Substitution trials on a minibinder for an ASCH domain-containing protein

Target, an ASCH domain-containing protein from leotiomyceta: MSEIDPASPHIVAFMAKASAELNIPLPPPMDVTAFGDNPALKDDLLDLLLQGKKTSTTTWPIPETLHWGVDDLSVILNGKDEPKAIIKTTSFERCKFRDVREEFALAEGEGNYQEWRDGHKRYFERSEDSKRFSEDVEVLCEWFEVVYPQITRE

Starting binder, 69 residues: MESFRLDLSDEENEEEQIRKLIKFLREELGFSDDEIEGVVEYVLNVYLSPEFIKRYREKREKLRGESSQ

Predicted starting complex, target first:
Amino acid sequence: MSEIDPASPHIVAFMAKASAELNIPLPPPMDVTAFGDNPALKDDLLDLLLQGKKTSTTTWPIPETLHWGVDDLSVILNGKDEPKAIIKTTSFERCKFRDVREEFALAEGEGNYQEWRDGHKRYFERSEDSKRFSEDVEVLCEWFEVVYPQITRE
Amino acid sequence: MESFRLDLSDEENEEEQIRKLIKFLREELGFSDDEIEGVVEYVLNVYLSPEFIKRYREKREKLRGESSQ
């Protein structure tokens, strides 16, 4: 899944550009990934991120070993695998899918709570592990802030 | 993009890796000499720092397989 990682030259160049523009020598990312599982969805969720509407993400299944932690940077790719944003993880929470709080779900920027639940159920059920998904599975709830590009608030 | 990848797990080849990075930035990304200088400085000071190399190496070992007996 990760043919592109922090050592990839495009990622190195992106981090250098962001560091120069921010006038801060950003630490290297501990992860390089995209939100979503197909090019169109990746572009849509990245767009929410760049608009400042998406400040959280839900992961299932939870990886046995997380490759990043609180305060680590991650590079977010678009649907063409081009680096477009840098986020910093601010917290993690594990809970059952049925117990994900509305505040967290709304922070994903994908609509109201019911729309979020319906959409994530469909998303998780279409994975190769979809027949194991249920309301009782444990999900990883991650909060983050966008470090680059700087997001203009209204 | 497909022909070169910075090898952060091999500290002994720093000069050679920087030369390859410079070639990539110029030829594939079209960077100016000033832009290349900035990237190289950042790489030397940040990406090739002992702290990051250690974390990166540990991550790669976990991805390759067993880290316990």

Every structure and binding outcome here came from prediction, and nothing was measured.

Trial 1. With threonine in place of the binder's Phe4 and histidine in place of Tyr42, the predicted complex seemed far more loosely bound. No reliable binding arrangement emerged. Phe4, in the opening loop, had rested on the target's Pro9. Tyr42, on helix 2, had covered the target's Met15, Ala16 and Ser19 and hydrogen-bonded to its Leu26 backbone. Smaller, more polar side chains may have covered these surfaces poorly. The starting binder remained the working design.

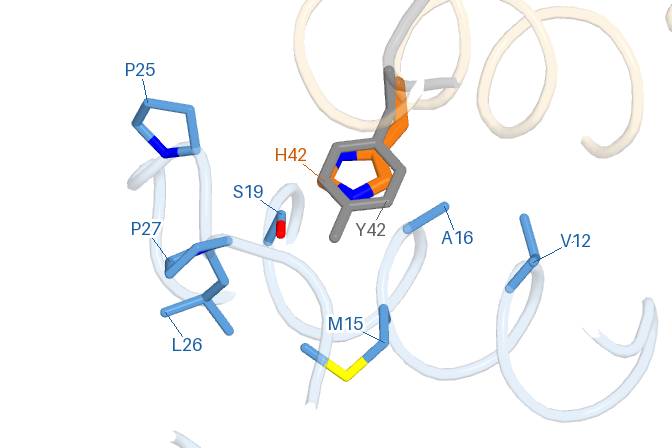
Histidine in place of Tyr42 near the target's Met15, Ala16, Ser19 and Leu26, with the old side chain gray, the new one orange and target residues blue. Here and below, any dashes link polar atoms that lie close in one sampled model; the text follows the consensus of the predictions, so the two can differ.

Trial 2. Introducing tryptophan in place of Phe4, leucine in place of Phe24 and lysine in place of Tyr42 sharply decreased predicted affinity. The binder could not be placed with confidence. Phe24, on helix 1, had lain against the target's Pro9 and His10. Losing that ring, or bringing a charge to the largely nonpolar site of Tyr42, could have contributed. All were discarded.

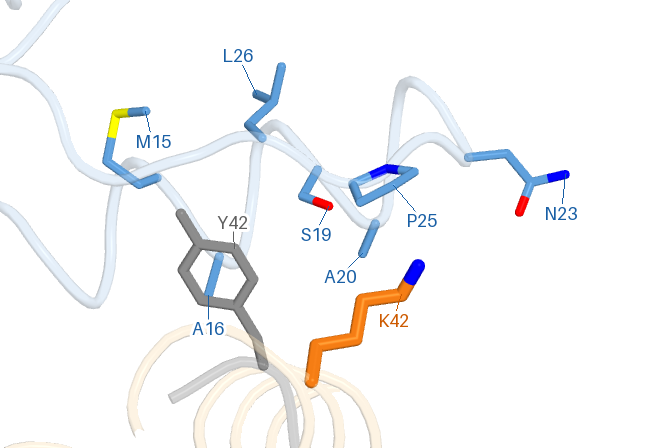
Lysine in place of Tyr42, with the target's Met15, Ala16, Ser19 and Leu26.

Trial 3. If asparagine were put in place of Leu25 and glutamine in place of Tyr42, binding would probably be severely compromised. The variant, which was dropped, had no dependable pose. Leu25 had only grazed the target's Ala13, making the lost tyrosine the likelier cause, although a polar residue at 25 might also have unsettled helix 1.

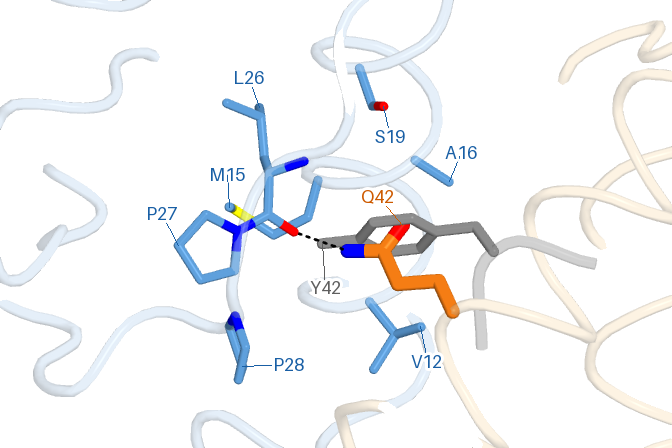
Glutamine in place of Tyr42, with the target's Met15, Ala16, Ser19 and Leu26.

Trial 4. For leucine in place of Phe52 and tryptophan in place of Arg60, both on helix 3, the predicted verdict was a greatly impaired binder. Its position on the target was uncertain. Phe52 had leaned on the target's Pro28 and Met30, a nonpolar surface suited to a flat ring, and Arg60 had formed a salt bridge with the target's Asp5. The effects could not be separated, and neither substitution was kept.

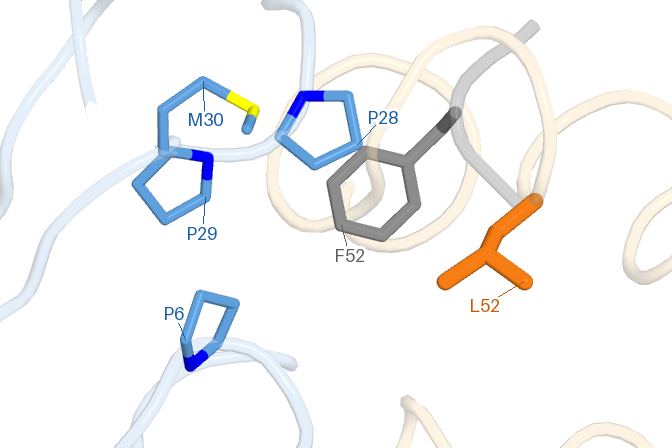
Leucine in place of Phe52, laid onto the earlier design's pose, near the target's Pro28 and Met30.

Trial 5. The variant with asparagine in place of Leu6, leucine in place of Val39 and tyrosine in place of Val46 gave a predicted affinity loss. Leu6 had made a backbone-to-backbone hydrogen bond with the target's Ala7 and touched its Val12, and Asn6 held neither. On helix 2, Leu39 reached the target's Ala13 as well as Ala16, while Tyr46 kept the target's Pro28 but traded Pro27 for Pro25. The released loop may have outweighed any added packing. The working design stood.

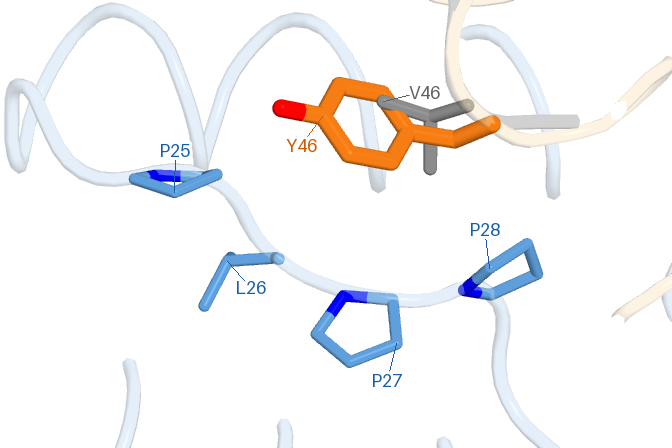
Tyrosine in place of Val46, beside the target's Pro25, Pro27 and Pro28.

Trial 6. When leucine in place of Lys59, glutamate in place of Arg60 and leucine in place of Lys62 were modeled, the complex was about as stable as before. Leu59 gave up a hydrogen bond to the target's Met30 backbone but lay against its Pro6, Met30 and His67. Leu62 met the target's His67 as well as Thr65, and Glu60 lost the bridge to the target's Asp5. Nonpolar contact may have offset the polar losses, or those bonds mattered little. Nothing was carried forward.

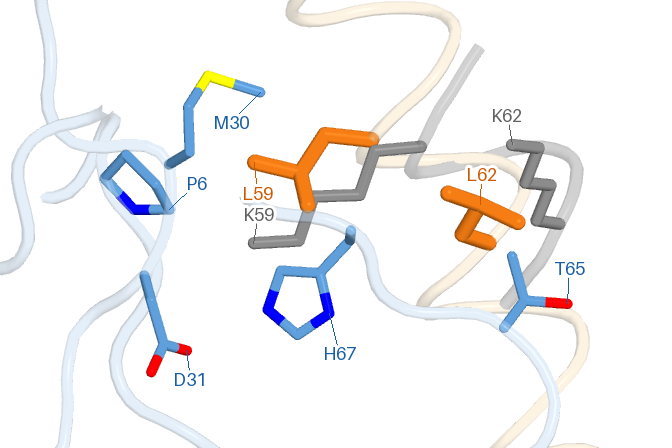
Leucines in place of Lys59 and Lys62, near the target's Pro6, Met30, Thr65 and His67.

Trial 7. With leucine in place of Met1, methionine in place of Tyr42 and asparagine in place of Lys62, the modeled complex seemed much more loosely bound. No trustworthy pose was found. Met1 had made no lasting contact, and Lys62 had touched only the target's Thr65. Suspicion fell on position 42, where methionine offered a nonpolar chain but no ring or hydroxyl. The variant was set aside.

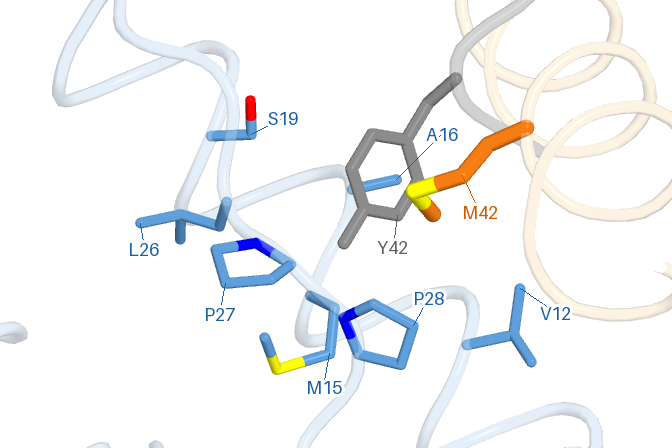
Methionine in place of Tyr42, with the target's Met15, Ala16, Ser19 and Leu26.

Trial 8. Introducing glutamate in place of Met1, phenylalanine in place of Tyr47 and leucine in place of Lys62 decreased predicted affinity. Positions 1 and 62 kept their contact patterns, pointing to position 47 on helix 2. Lacking the hydroxyl, Phe47 lost the hydrogen bond to the target's Pro6 backbone. It still met the target's Val12 and Pro28, but no longer Pro6 or Met15. None was retained.

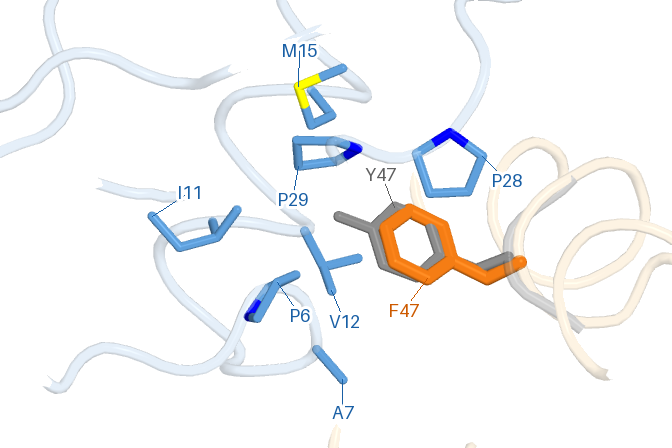
Phenylalanine in place of Tyr47, among the target's Pro6, Val12, Met15 and Pro28.

Trial 9. If lysine were put in place of Asn45 and methionine in place of Val46, binding would probably be improved. Asn45 had held no regular contact, whereas Lys45 reached the target's Pro25. Met46 spanned the target's Pro25 and Pro28, where valine had met Pro27 and Pro28. Long, flexible chains may have fitted this proline-rich loop well, though neither was tested alone. The gain came despite the binder's Glu66 sitting near the like-charged Glu64 of the target. Both substitutions entered the working design.

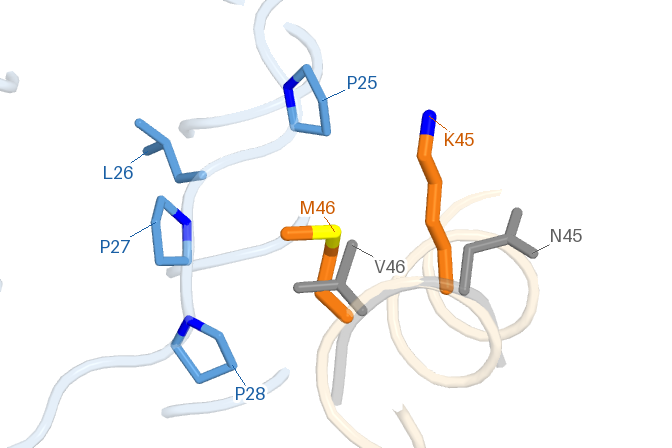
Methionine in place of Val46 and lysine in place of Asn45, along the target's Pro25 to Pro28.

Trial 10. For histidine in place of Arg5, methionine in place of Leu6 and isoleucine in place of Tyr42, the computed verdict was a badly impaired binder. It had no convincing placement. Histidine, shorter and mostly uncharged, was unlikely to sustain the salt bridge from Arg5 to the target's Asp5, and isoleucine could not supply the tyrosine's hydrogen bond to the target's Leu26. All were rejected.

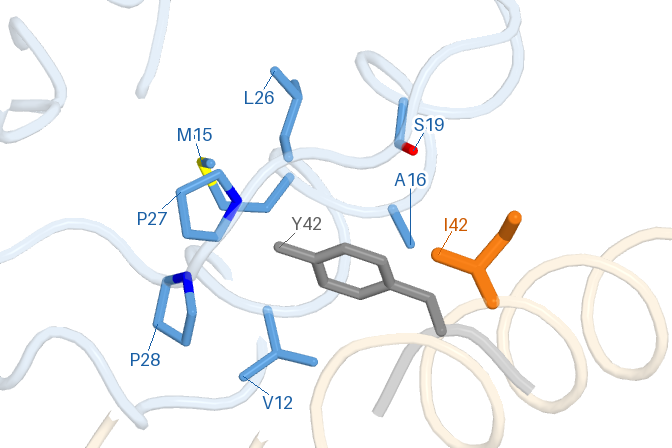
Isoleucine in place of Tyr42, with the target's Met15, Ala16, Ser19 and Leu26.

Trial 11. The variant with methionine in place of Lys45, isoleucine in place of Tyr47 and tyrosine in place of Glu66 showed a large predicted affinity loss. Its binding mode was unresolved. Isoleucine lacked the ring and hydroxyl with which Tyr47 had engaged the target's Pro6, Val12 and Pro28. The hydrogen bonds from Glu66 to the target's Thr65 were also at stake. The working design was unchanged.

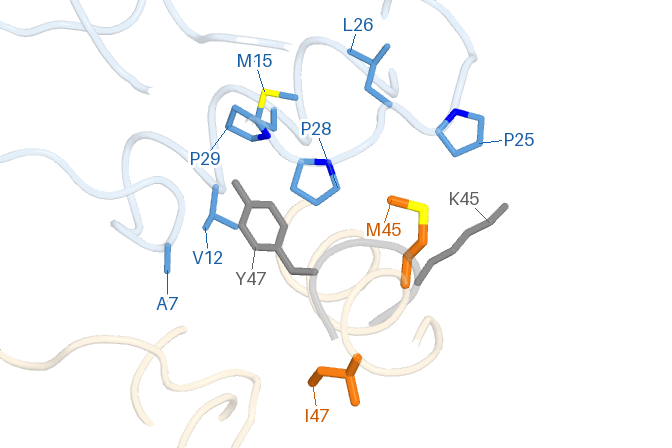
Isoleucine in place of Tyr47 and methionine in place of Lys45, laid onto the earlier design's pose, near the target's Val12, Pro25 and Pro28.

Trial 12. When isoleucine in place of Leu8, glutamate in place of Tyr42 and leucine in place of Lys59 were modeled, the complex was strongly destabilized. The binder shifted, and Glu42 left the target's helix to touch only its Pro25. Ile8 stayed on the target's Ala7, but the binder's Leu6 lost its backbone bond there. Since Leu59 had appeared harmless in trial 6, the glutamate seemed the likelier cause. None was adopted.

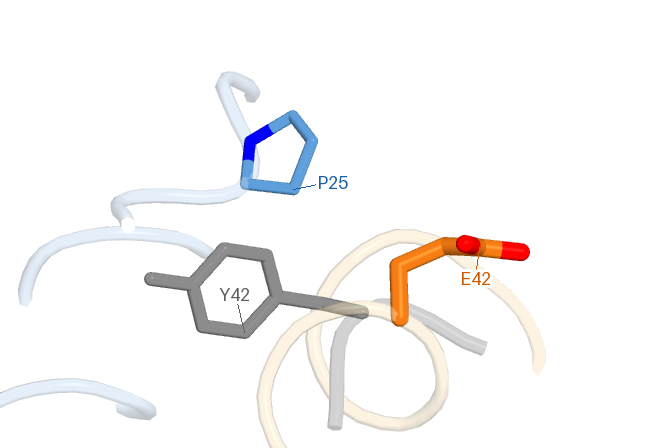
Glutamate in place of Tyr42 near the target's Pro25, with the old binder laid onto the new pose.

Trial 13. With leucine in place of Arg60 and glutamine in place of Glu66, the predicted complex seemed about as tightly bound. Leu60 gave up the bridge to the target's Asp5, again suggesting it was dispensable. Gln66 removed the charge clash with the target's Glu64 but lost the hydrogen bonds to its Thr65, changes that may have canceled. The working design stayed as it was.

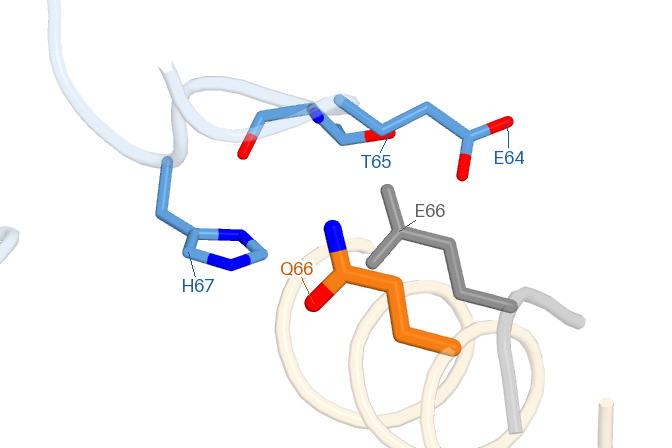
Glutamine in place of Glu66, near the target's Glu64, Thr65 and His67.

Trial 14. Introducing histidine in place of Tyr42 and tyrosine in place of Phe52 greatly decreased predicted affinity. His42 still touched the target's Met15 and Ala16, but lost Ser19 and the Leu26 hydrogen bond, perhaps through its shorter reach. Tyr52 kept the target's Pro28 while exchanging Met30 for Pro27. The pair was dropped.

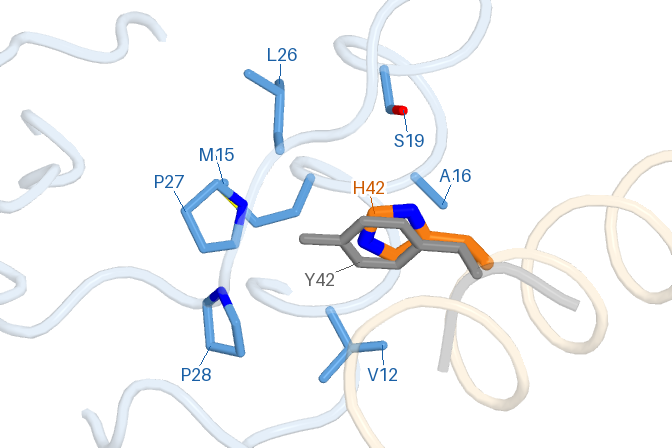
Histidine in place of Tyr42, with the target's Val12, Met15, Ala16 and Leu26.

Trial 15. If phenylalanine were put in place of Leu6, leucine in place of Met46 and lysine in place of Arg55, binding would probably be heavily compromised. Phe6 touched the target's Ala7 and Val12 without the backbone bond, and the binder's Lys45 left the target's Pro25. Leu46 kept the same proline partners, and Lys55 preserved both the contact with the target's Met30 and the salt bridge to its Asp72. The lost bond may have mattered, but the contacts did not fully explain so large a drop. Nothing was kept.

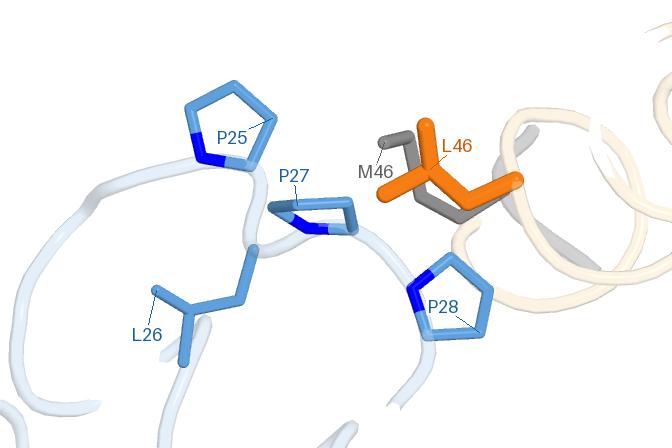
Leucine in place of Met46, beside the target's Pro25 and Pro28.

Trial 16. For valine in place of Phe24 and arginine in place of Tyr47, the predicted verdict was a severely impaired binder. Val24 kept the target's Pro9 but lost His10. Arg47 made no stable contact, plausibly because a charge suited the nonpolar patch around the target's Val12 and Pro28 poorly. Both were discarded.

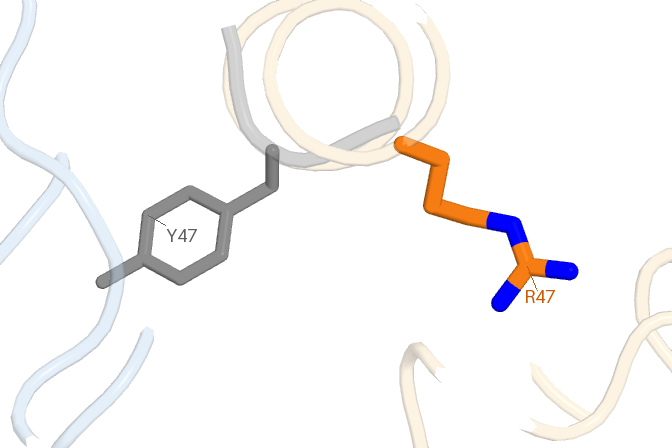
Arginine in place of Tyr47, with the old binder laid onto the new pose and no target residue near enough to draw.

Trial 17. The variant with valine in place of Leu6, tryptophan in place of Tyr42 and phenylalanine in place of Tyr47 gave a large predicted affinity loss. Val6 kept its backbone bond. Trp42 still hydrogen-bonded to the target's Leu26, gaining Val12 and Pro28 while losing Ser19. Phe47 remained well packed but again lacked the bond to the target's Pro6. That absence or the bulkier tryptophan may have hurt, though much of the interface survived. The variant was not adopted.

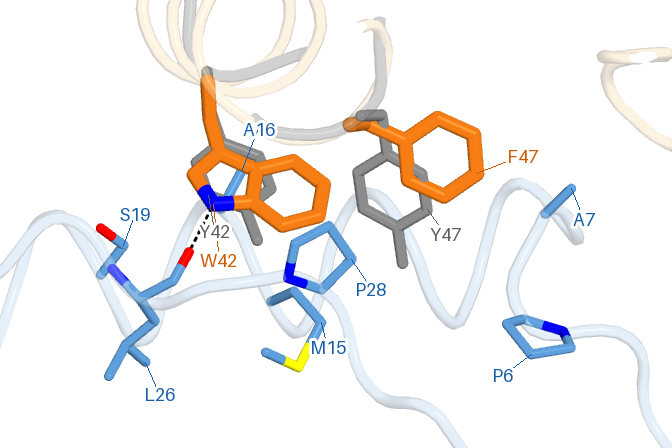
Tryptophan in place of Tyr42 and phenylalanine in place of Tyr47, near the target's Pro6, Met15, Ala16, Leu26 and Pro28.

Trial 18. When leucine in place of Phe4, isoleucine in place of Gly38 and arginine in place of Lys59 were modeled, the complex was stabilized. Leu4 stayed on the target's Pro9. Ile38 only brushed the target's Ala16 and Ala20, though replacing glycine may have steadied helix 2. Arg59 kept the lysine's contacts, including the bond to the target's Met30 backbone, and also reached its Pro6. The binder's Lys45, Arg60 and Lys62 lost their links to the target's Pro25, Asp5 and Thr65, respectively. No substitution could be credited alone, and all were carried forward.

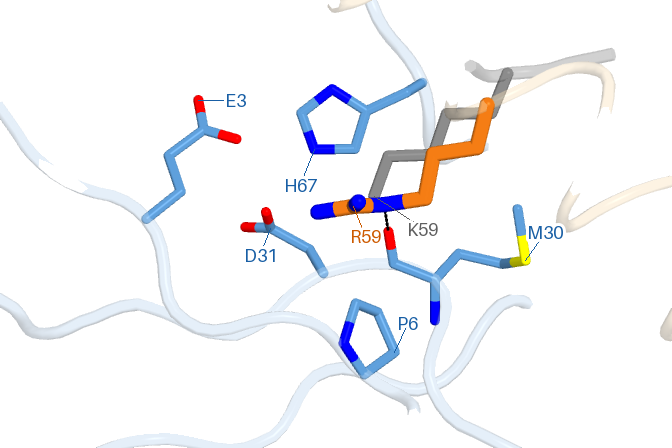
Arginine in place of Lys59, near the target's Pro6, Met30 and His67.

The best design carried Leu4, Ile38, Lys45, Met46 and Arg59. It was predicted to bind far better than the starting binder, with a confidently modeled interface.

Final binder: MESLRLDLSDEENEEEQIRKLIKFLREELGFSDDEIEIVVEYVLKMYLSPEFIKRYRERREKLRGESSQ

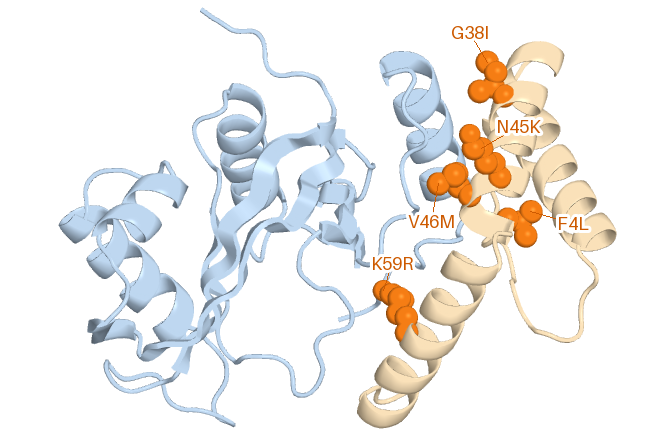
The whole final complex, with the target pale blue, the binder pale orange and side chains that differ from the start as orange spheres.

The predictions favored a binder that covered the target's nonpolar helix face and proline-rich loop while hydrogen-bonding to its exposed backbone. They most consistently favored tyrosine at binder positions 42 and 47, pairing ring packing with bonds to the target's Leu26 and Pro6. Every variant replacing either fared worse, even with another aromatic residue, although other substitutions always came along.

Around these tyrosines, the favored binder had phenylalanine at 24 and 52, against the target's Pro9 and Pro28, and Leu6 with its backbone bonded to the target's Ala7. Arg5 and Arg55 paired with the target's Asp5 and Asp72. Predicted gains came in groups: flexible Lys45 and Met46 beside the target's prolines, then Leu4, Ile38 and Arg59, the last combining reach with a backbone hydrogen bond. Binder positions 60, 62 and 66 appeared more tolerant. The predictions argued against putting charged or smaller side chains at the tyrosine sites, giving up their hydroxyls, or loosening the opening loop's backbone pairing.